# Substitutions in a nanobody against a bacterial S4 domain protein

The target was a bacterial RNA-binding S4 domain-containing protein: MSTAKPTAKATAAEKIEIRADPIELTQLLKFAGLFESGGEAKHAINNGAVTVNGAVETAARKKILHGDVISCAGQTLVVKSLSK

The starting binder was a nanobody (VHH): QVQLVESGGGLVQAGDSLRLACAASGITSSINGMGWFRQAPGKEREYIARISSSGDMSYYADSVKGRYTISRDNAKNTAYLQMNSLKPEDTANYYCAASEGGSGLRKPSGWKYWGQGTQVTVSS

Predicted starting complex, target first:
């Protein structure tokens, strides 16, 4: 339950600020530095290695919005939109 | 040829603000973002912030906890680091860097291009 709230995770939580909604999932994962290339990020997404808000996401161009929580490779990303 | 030139460093008092600029030239489509590191005497270079090439995304290390803001002006290919509520512990040589992406962006080895650095000294 609370493991989906990034404020309590000490080891992998990153707060990513975005200027405005939306951004694509692939772009976010590249920015976070979790993969060497966009192709690796797309591969990981397509293979079910990435969750968005606790649910496996397989669409590489998934729109990511303010408040979304992404988990991948043991890291949690929390998105905050500066325009919201 | 990617070149990064930092400016805006200097001597300030604790509690002051200071704004660093990093002017980039020769930027190619392979560049994924710009960032700032700092190195205090006797310490390793410390990652502090990064911003995507578009300026759409930013991230901050916990050590600067809302005191620093990174931004960029894409028309000038210039990134800025606004540093508020400065402390003597912020004294360091500040380096601008640019990345082609990939893993390891929290470490210096994940960054391909570097500026020469600008010194920030915060006296109490």
């Amino acid at each position: 339950m609370s493991t989906a709230k990034p404020t309590a995770k000490a080891t992998a939580a990153e707060k990513i600020e975005i200027r405005a909604d939306p951004i694509e999932l692939t772009q976010l994962l590249k920015f976070a530095g979790l993969f060497e290339s966009g192709g690796e990020a797309k591969h990981a997404i397509n293979n079910g290695a990435v969750t968005v808000n606790g649910a496996v996401e397989t669409a590489a161009r998934k729109k990511i919005l303010h408040g979304d929580v992404i988990s991948c490779a043991g890291q949690t990303l929390v998105v905050k939109s500066l325009s919201k | 040829q990617v070149q990064l030139v930092e400016s805006g460093g200097g001597l300030v008092q604790a509690g002051d603000s200071l704004r660093l600029a990093c002017a980039a030239s020769g930027i190619t489509s392979s560049i994924n973002g710009m960032g700032w590191f700092r190195q205090a005497p006797g310490k390793e270079r410390e990652y502090i912030a990064r911003i995507s090439s578009s300026g759409d995304m930013s991230y901050y290390a916990d050590s600067v906890k809302g005191r620093y803001t990174i931004s960029r002006d894409n028309a000038k290919n210039t990134a800025y680091l606004q540093m508020n509520s400065l402390k003597p512990e912020d004294t360091a040589n500040y380096y601008c860097a640019a990345s082609e992406g990939g893993s390891g962006l929290r470490k210096p080895s994940g960054w391909k291009y570097w500026g020469q650095g600008t010194q920030v000294t915060v006296s109490s």

Residues are numbered sequentially along each chain, without an antibody numbering scheme. All structures and outcomes came from computation, and none was measured in the lab.

The site on the target combined a strand (E14 to I18), a hydrophobic patch around I23, L28 and F31, and an acidic corner at E36 and E40. The nanobody's CDR2 ran along the strand, laying M57 and Y59 against target F31, while its R50 hydrogen-bonded to the target backbone at F31 and A32. CDR3 reached target E14, G33 and E36.

Each design was built on and compared with the reference, meaning the best design so far, initially the starting nanobody.

## I51→Y + L105→V

With I51→Y + L105→V, the design ranked lower. I51 in CDR2 had only grazed target F31, and L105 in CDR3 had rested against target G33. The shorter valine may have lost that contact, or tyrosine may have crowded CDR2, but the variant had no reliable pose to settle the question.

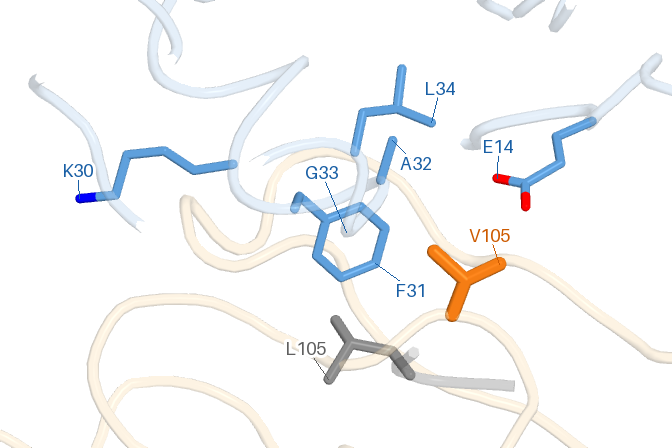
L105→V overlaid on the reference pose near target F31, G33 and L34, with the old side chain gray, the new one orange and target residues blue. Here and below, any dashes link polar atoms that lie close in one sampled model; some don't hold up in repeat predictions, and the text doesn't count them.

## S58→N + G102→D

S58→N + G102→D ranked lower. Binder S58 had paired backbone to backbone with target E17, and G102 had brushed target G33, F35 and E36. The new placement was uncertain, though an aspartate so near target E36 could have been repelled.

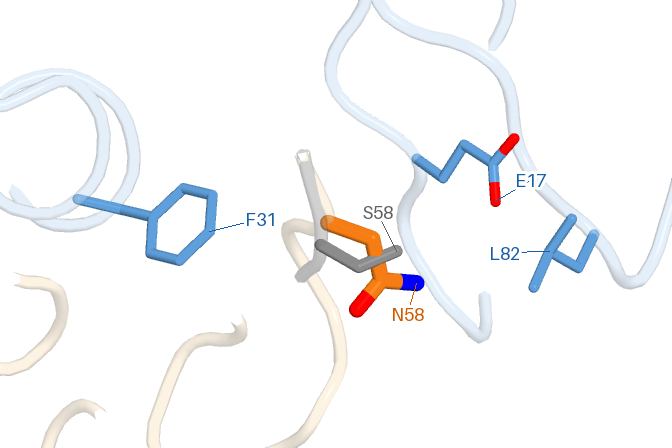
S58→N overlaid on the reference pose, with target E17, F31 and L82.

## N32→T + R106→T

The pair N32→T + R106→T ranked below the reference. N32 in CDR1 had scarcely met target K30, whereas R106 in CDR3 had formed a salt bridge with target E14. No dependable pose emerged, but a short, neutral threonine could not supply that bridge, making it the likelier cause.

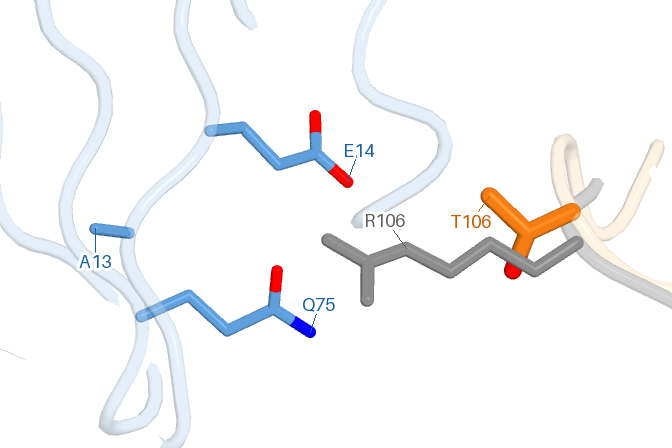
R106→T overlaid on the reference pose, with target A13, E14 and Q75.

## I51→N + G102→H + S103→R + L105→F

Combining I51→N + G102→H + S103→R + L105→F ranked far lower. Three substitutions enlarged the CDR3 stretch facing target G33 to E36, where S103 had hydrogen-bonded to E36, and the fourth made a hydrophobic CDR2 residue polar. The complex could not be modelled reliably, and no single change could be blamed.

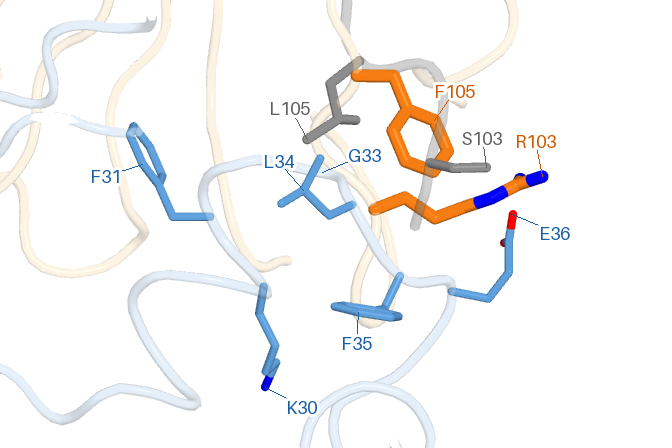
L105→F and S103→R overlaid on the reference pose, with target F31 and G33 to E36.

## M57→L

On its own, M57→L ranked lower. The CDR2 methionine had spread across target I16, I18, I23, Q27, L28 and F31. Leucine is also hydrophobic, but shorter and branched, so it may have fitted this patch less well here. Its own contacts remained uncertain.

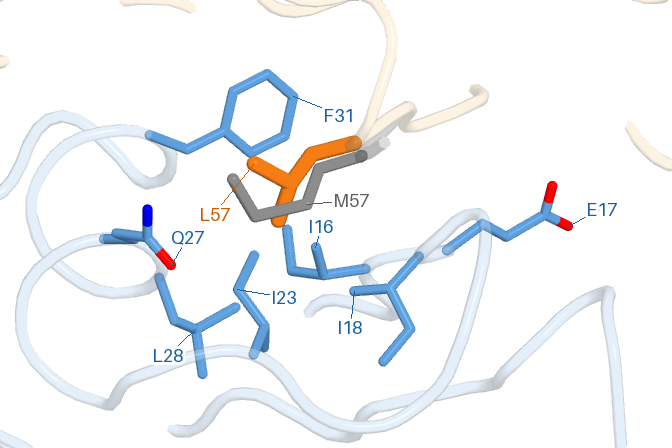
M57→L among target I16, I18, I23, Q27, L28 and F31.

## G55→F

G55→F sent the design far down the ranking. This CDR2 glycine had made only glancing contact with target R19, and the variant found no convincing pose. Glycine permits backbone turns that other residues resist, so phenylalanine may have strained the loop or simply lacked room.

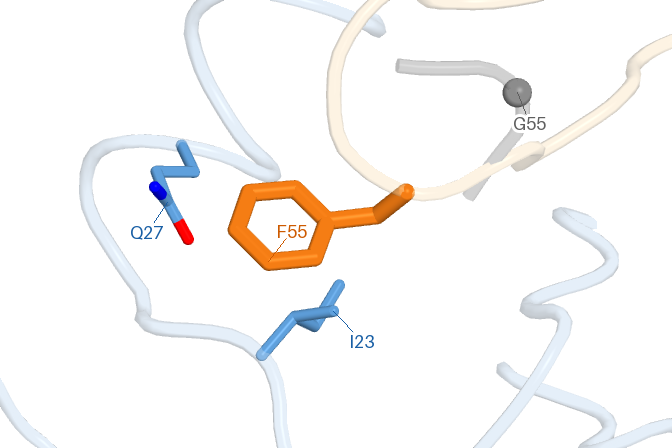
G55→F overlaid on the reference pose, with target I23 and Q27.

## S103→R

S103→R alone ranked far higher and became the reference. Serine had offered a hydrogen bond to target E36. Arginine formed salt bridges with target E36 and E40, lay against F35 and E36, and hydrogen-bonded to the L34 backbone. Elsewhere, binder R106 gained a hydrogen bond to the backbone of target A32.

A long, positive side chain appeared well matched to this acidic corner. The same substitution had been part of an earlier design that ranked far lower, showing how companions can hide a useful change.

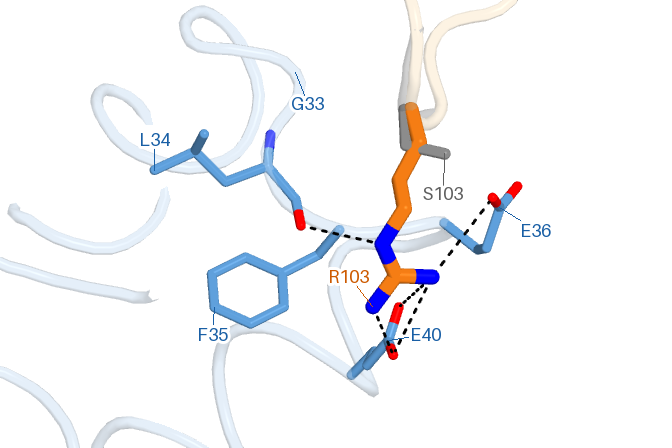
S103→R beside target L34, F35, E36 and E40.

## N32→W + D56→W + L105→Y + R106→V

The design carrying N32→W + D56→W + L105→Y + R106→V ranked far lower. In the new reference, binder D56 and R106 had formed salt bridges with target R19 and E14, respectively. Removing both charges while adding three large aromatics offered several possible reasons why no trustworthy pose was found.

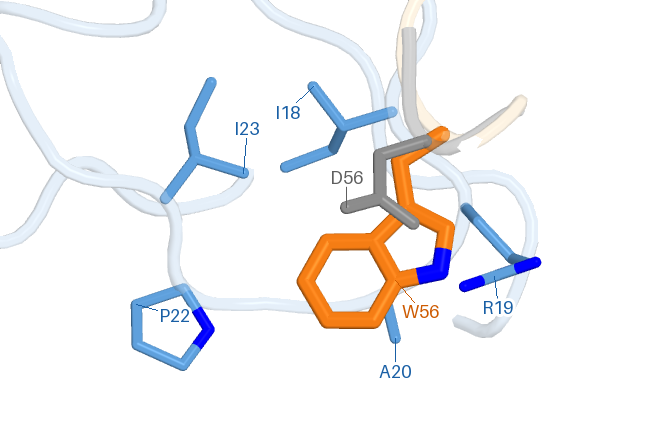
D56→W overlaid on the reference pose, near target I18, R19 and I23.

## R106→K

R106→K ranked far lower, despite preserving the charge. Arginine had reached both target E14 and the backbone of target A32. Lysine's smaller charged tip may have been unable to serve both in this setting, although the variant's placement was too uncertain to confirm that.

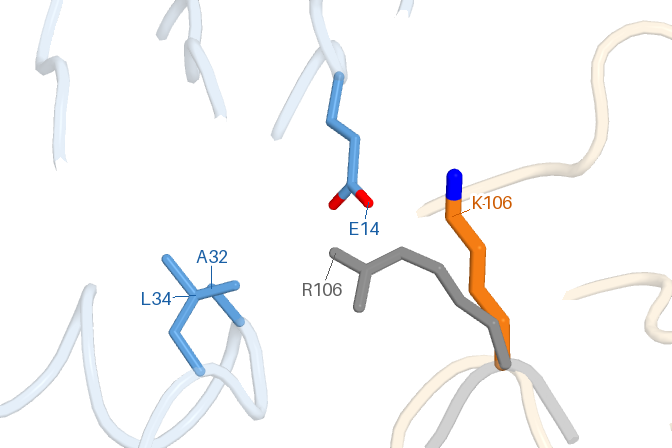
R106→K overlaid on the reference pose, with target E14, A32 and L34.

## M57→L + S58→T

M57→L + S58→T ranked about level with the reference and was not kept. Leucine retained target I23, L28 and F31, gained I18, and lost I16 and Q27. Threonine preserved the backbone pairing with target E17 and added another hydrogen bond to that residue, perhaps offsetting a cost from leucine.

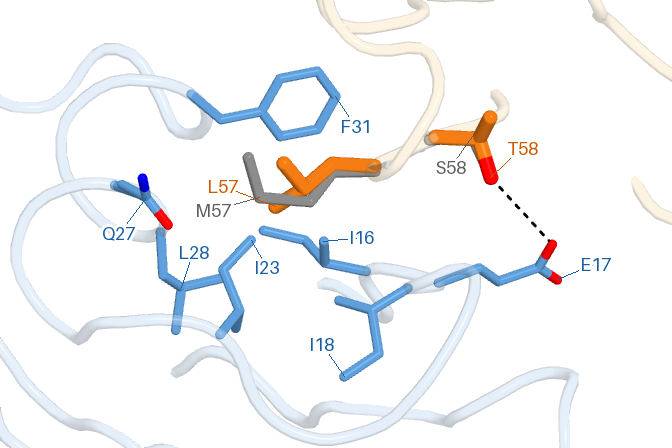
M57→L and S58→T with target I16, E17, I18, I23 and F31.

## D56→L + M57→L + S58→T + E100→T

A far lower rank followed D56→L + M57→L + S58→T + E100→T, and the pose was unresolved. Since the middle pair had been neutral, suspicion fell on the other two. Binder E100 had no lasting target contact, so losing the salt bridge from D56 to target R19 was the more direct explanation, though it was not tested alone.

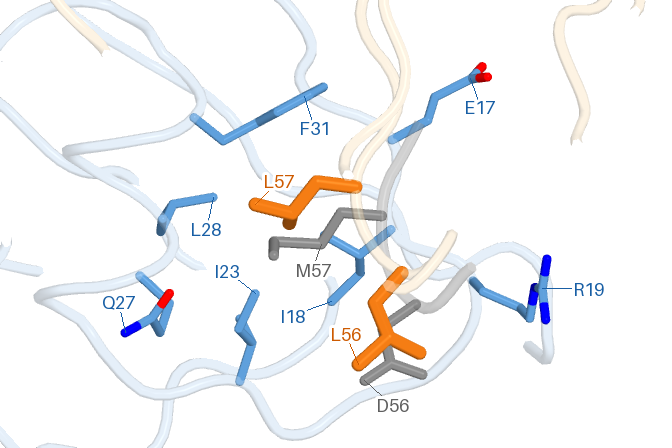
M57→L and D56→L near target I18, R19, I23 and F31.

## M57→L + S58→T + R106→K + K107→R

M57→L + S58→T + R106→K + K107→R ranked far lower and gave no reliable complex. Binder K107 had not engaged the target consistently, while R106 had held target E14 and A32. The drop echoed that of R106→K alone, without ruling out a contribution from the others.

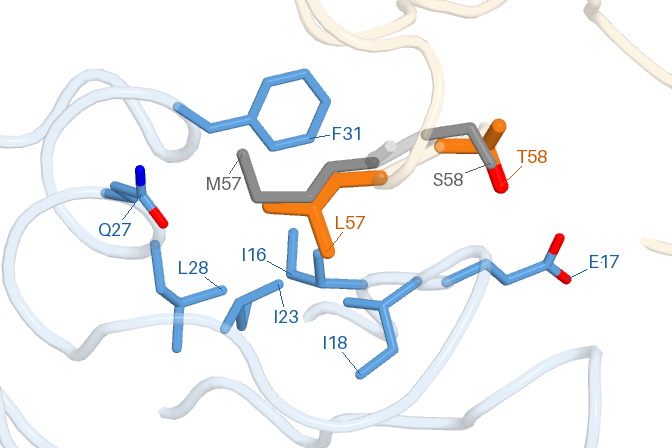
M57→L and S58→T overlaid on the reference pose, near target E17, I23, L28 and F31.

## S58→T + Y59→L

S58→T + Y59→L ranked higher, and both joined R103 in the reference. Threonine again added a hydrogen bond to target E17. Leucine covered the same target residues as tyrosine, E14, I16 and F31, suggesting that an aromatic ring was unnecessary there. Binder R106 lost its hydrogen bond to the target A32 backbone. The gain could have come from either substitution or both.

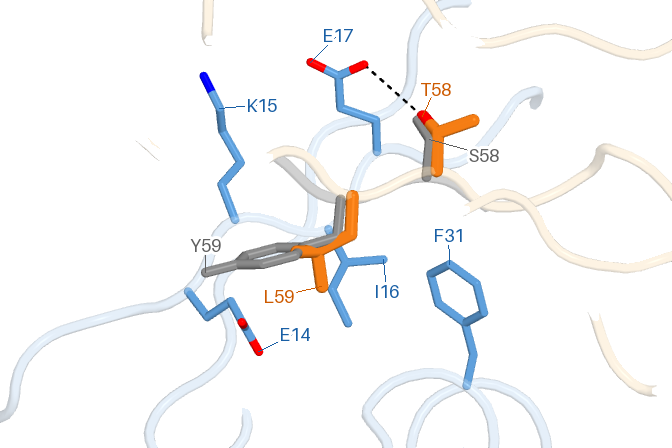
Y59→L and S58→T along target E14 to E17, with F31.

## M57→L + E100→T

Against this reference, M57→L + E100→T ranked far lower. Leucine kept target I23 and F31 and picked up I18, but gave up Q27 and L28. Binder position 100 made no persistent target contact before or after. The contacts did not clearly explain so large a drop, and E100 may have mattered indirectly, perhaps by shaping CDR3.

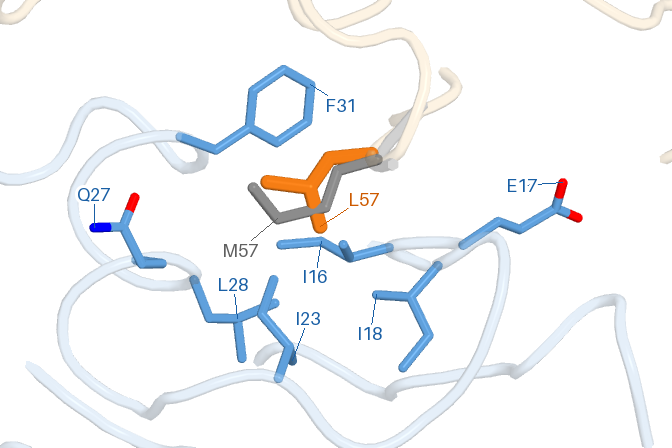
M57→L with target I18, I23, Q27, L28 and F31.

## G33→V + M57→L + G104→S + R106→K

Together, G33→V + M57→L + G104→S + R106→K ranked higher, and all four were carried forward. In the binder's CDR1, V33 lightly touched target F31, where glycine had made no steady contact. S104 skimmed target G33, as its predecessor had. L57 again traded target Q27 and L28 for I18, and K106 maintained the salt bridge with target E14.

These small changes left the gain unexplained, especially as M57→L and R106→K had each ranked lower alone. Replacing two glycines may have steadied the loops. Lysine may also have been easier to accept because R106 had already lost its bond to target A32.

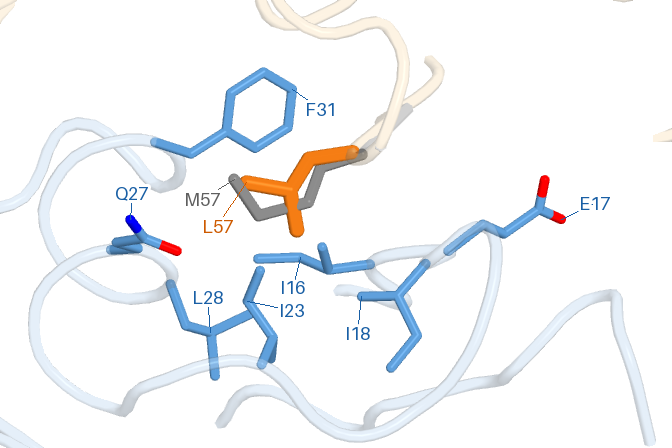
M57→L surrounded by target I16, I18, I23, L28 and F31.

## D56→N + L59→Y + G102→F + R103→L

D56→N + L59→Y + G102→F + R103→L ranked far lower, with no credible pose. It removed the charges that had paired binder D56 with target R19 and binder R103 with target E36 and E40, a plausible cause. The restored tyrosine and the bulky phenylalanine near target F35 could also have contributed.

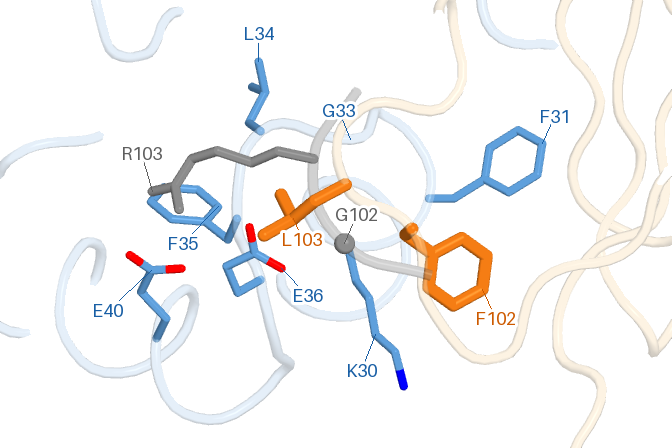
R103→L and G102→F overlaid on the reference pose, near target F35, E36 and E40.

## The final design

The best design carried G33→V + M57→L + S58→T + Y59→L + S103→R + G104→S + R106→K. It ranked far higher than the start, and its interface was predicted with confidence.

Its sequence was: QVQLVESGGGLVQAGDSLRLACAASGITSSINVMGWFRQAPGKEREYIARISSSGDLTLYADSVKGRYTISRDNAKNTAYLQMNSLKPEDTANYYCAASEGGRSLKKPSGWKYWGQGTQVTVSS

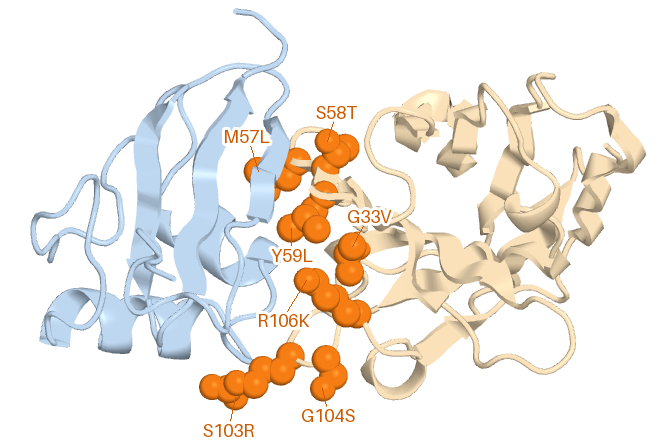
The final complex, with the target pale blue, the binder pale orange and side chains that differ from the start as orange spheres.

## What this target wants from a binder

The predictions most clearly favored arginine at binder position 103, reaching target E36 and E40. The best design also kept a negative D56 opposite target R19 and a positive residue at 106 opposite target E14, with lysine succeeding only in one combination.

In CDR2, the predictions favored backbone pairing from positions 56 and 58, with threonine at 58 adding a bond to target E17. Hydrophobic side chains at 57 and 59 covered the patch around target F31, supported by binder R50 and S52, while framework Y60 leaned on target E17. Whether methionine or leucine suited position 57 appeared to depend on the accompanying substitutions.

The predictions disfavored phenylalanine in place of binder G55. Designs that removed a salt-bridging charge, or replaced binder E100, G102 or L105, also ranked lower, though always alongside other substitutions, so those warnings are less certain.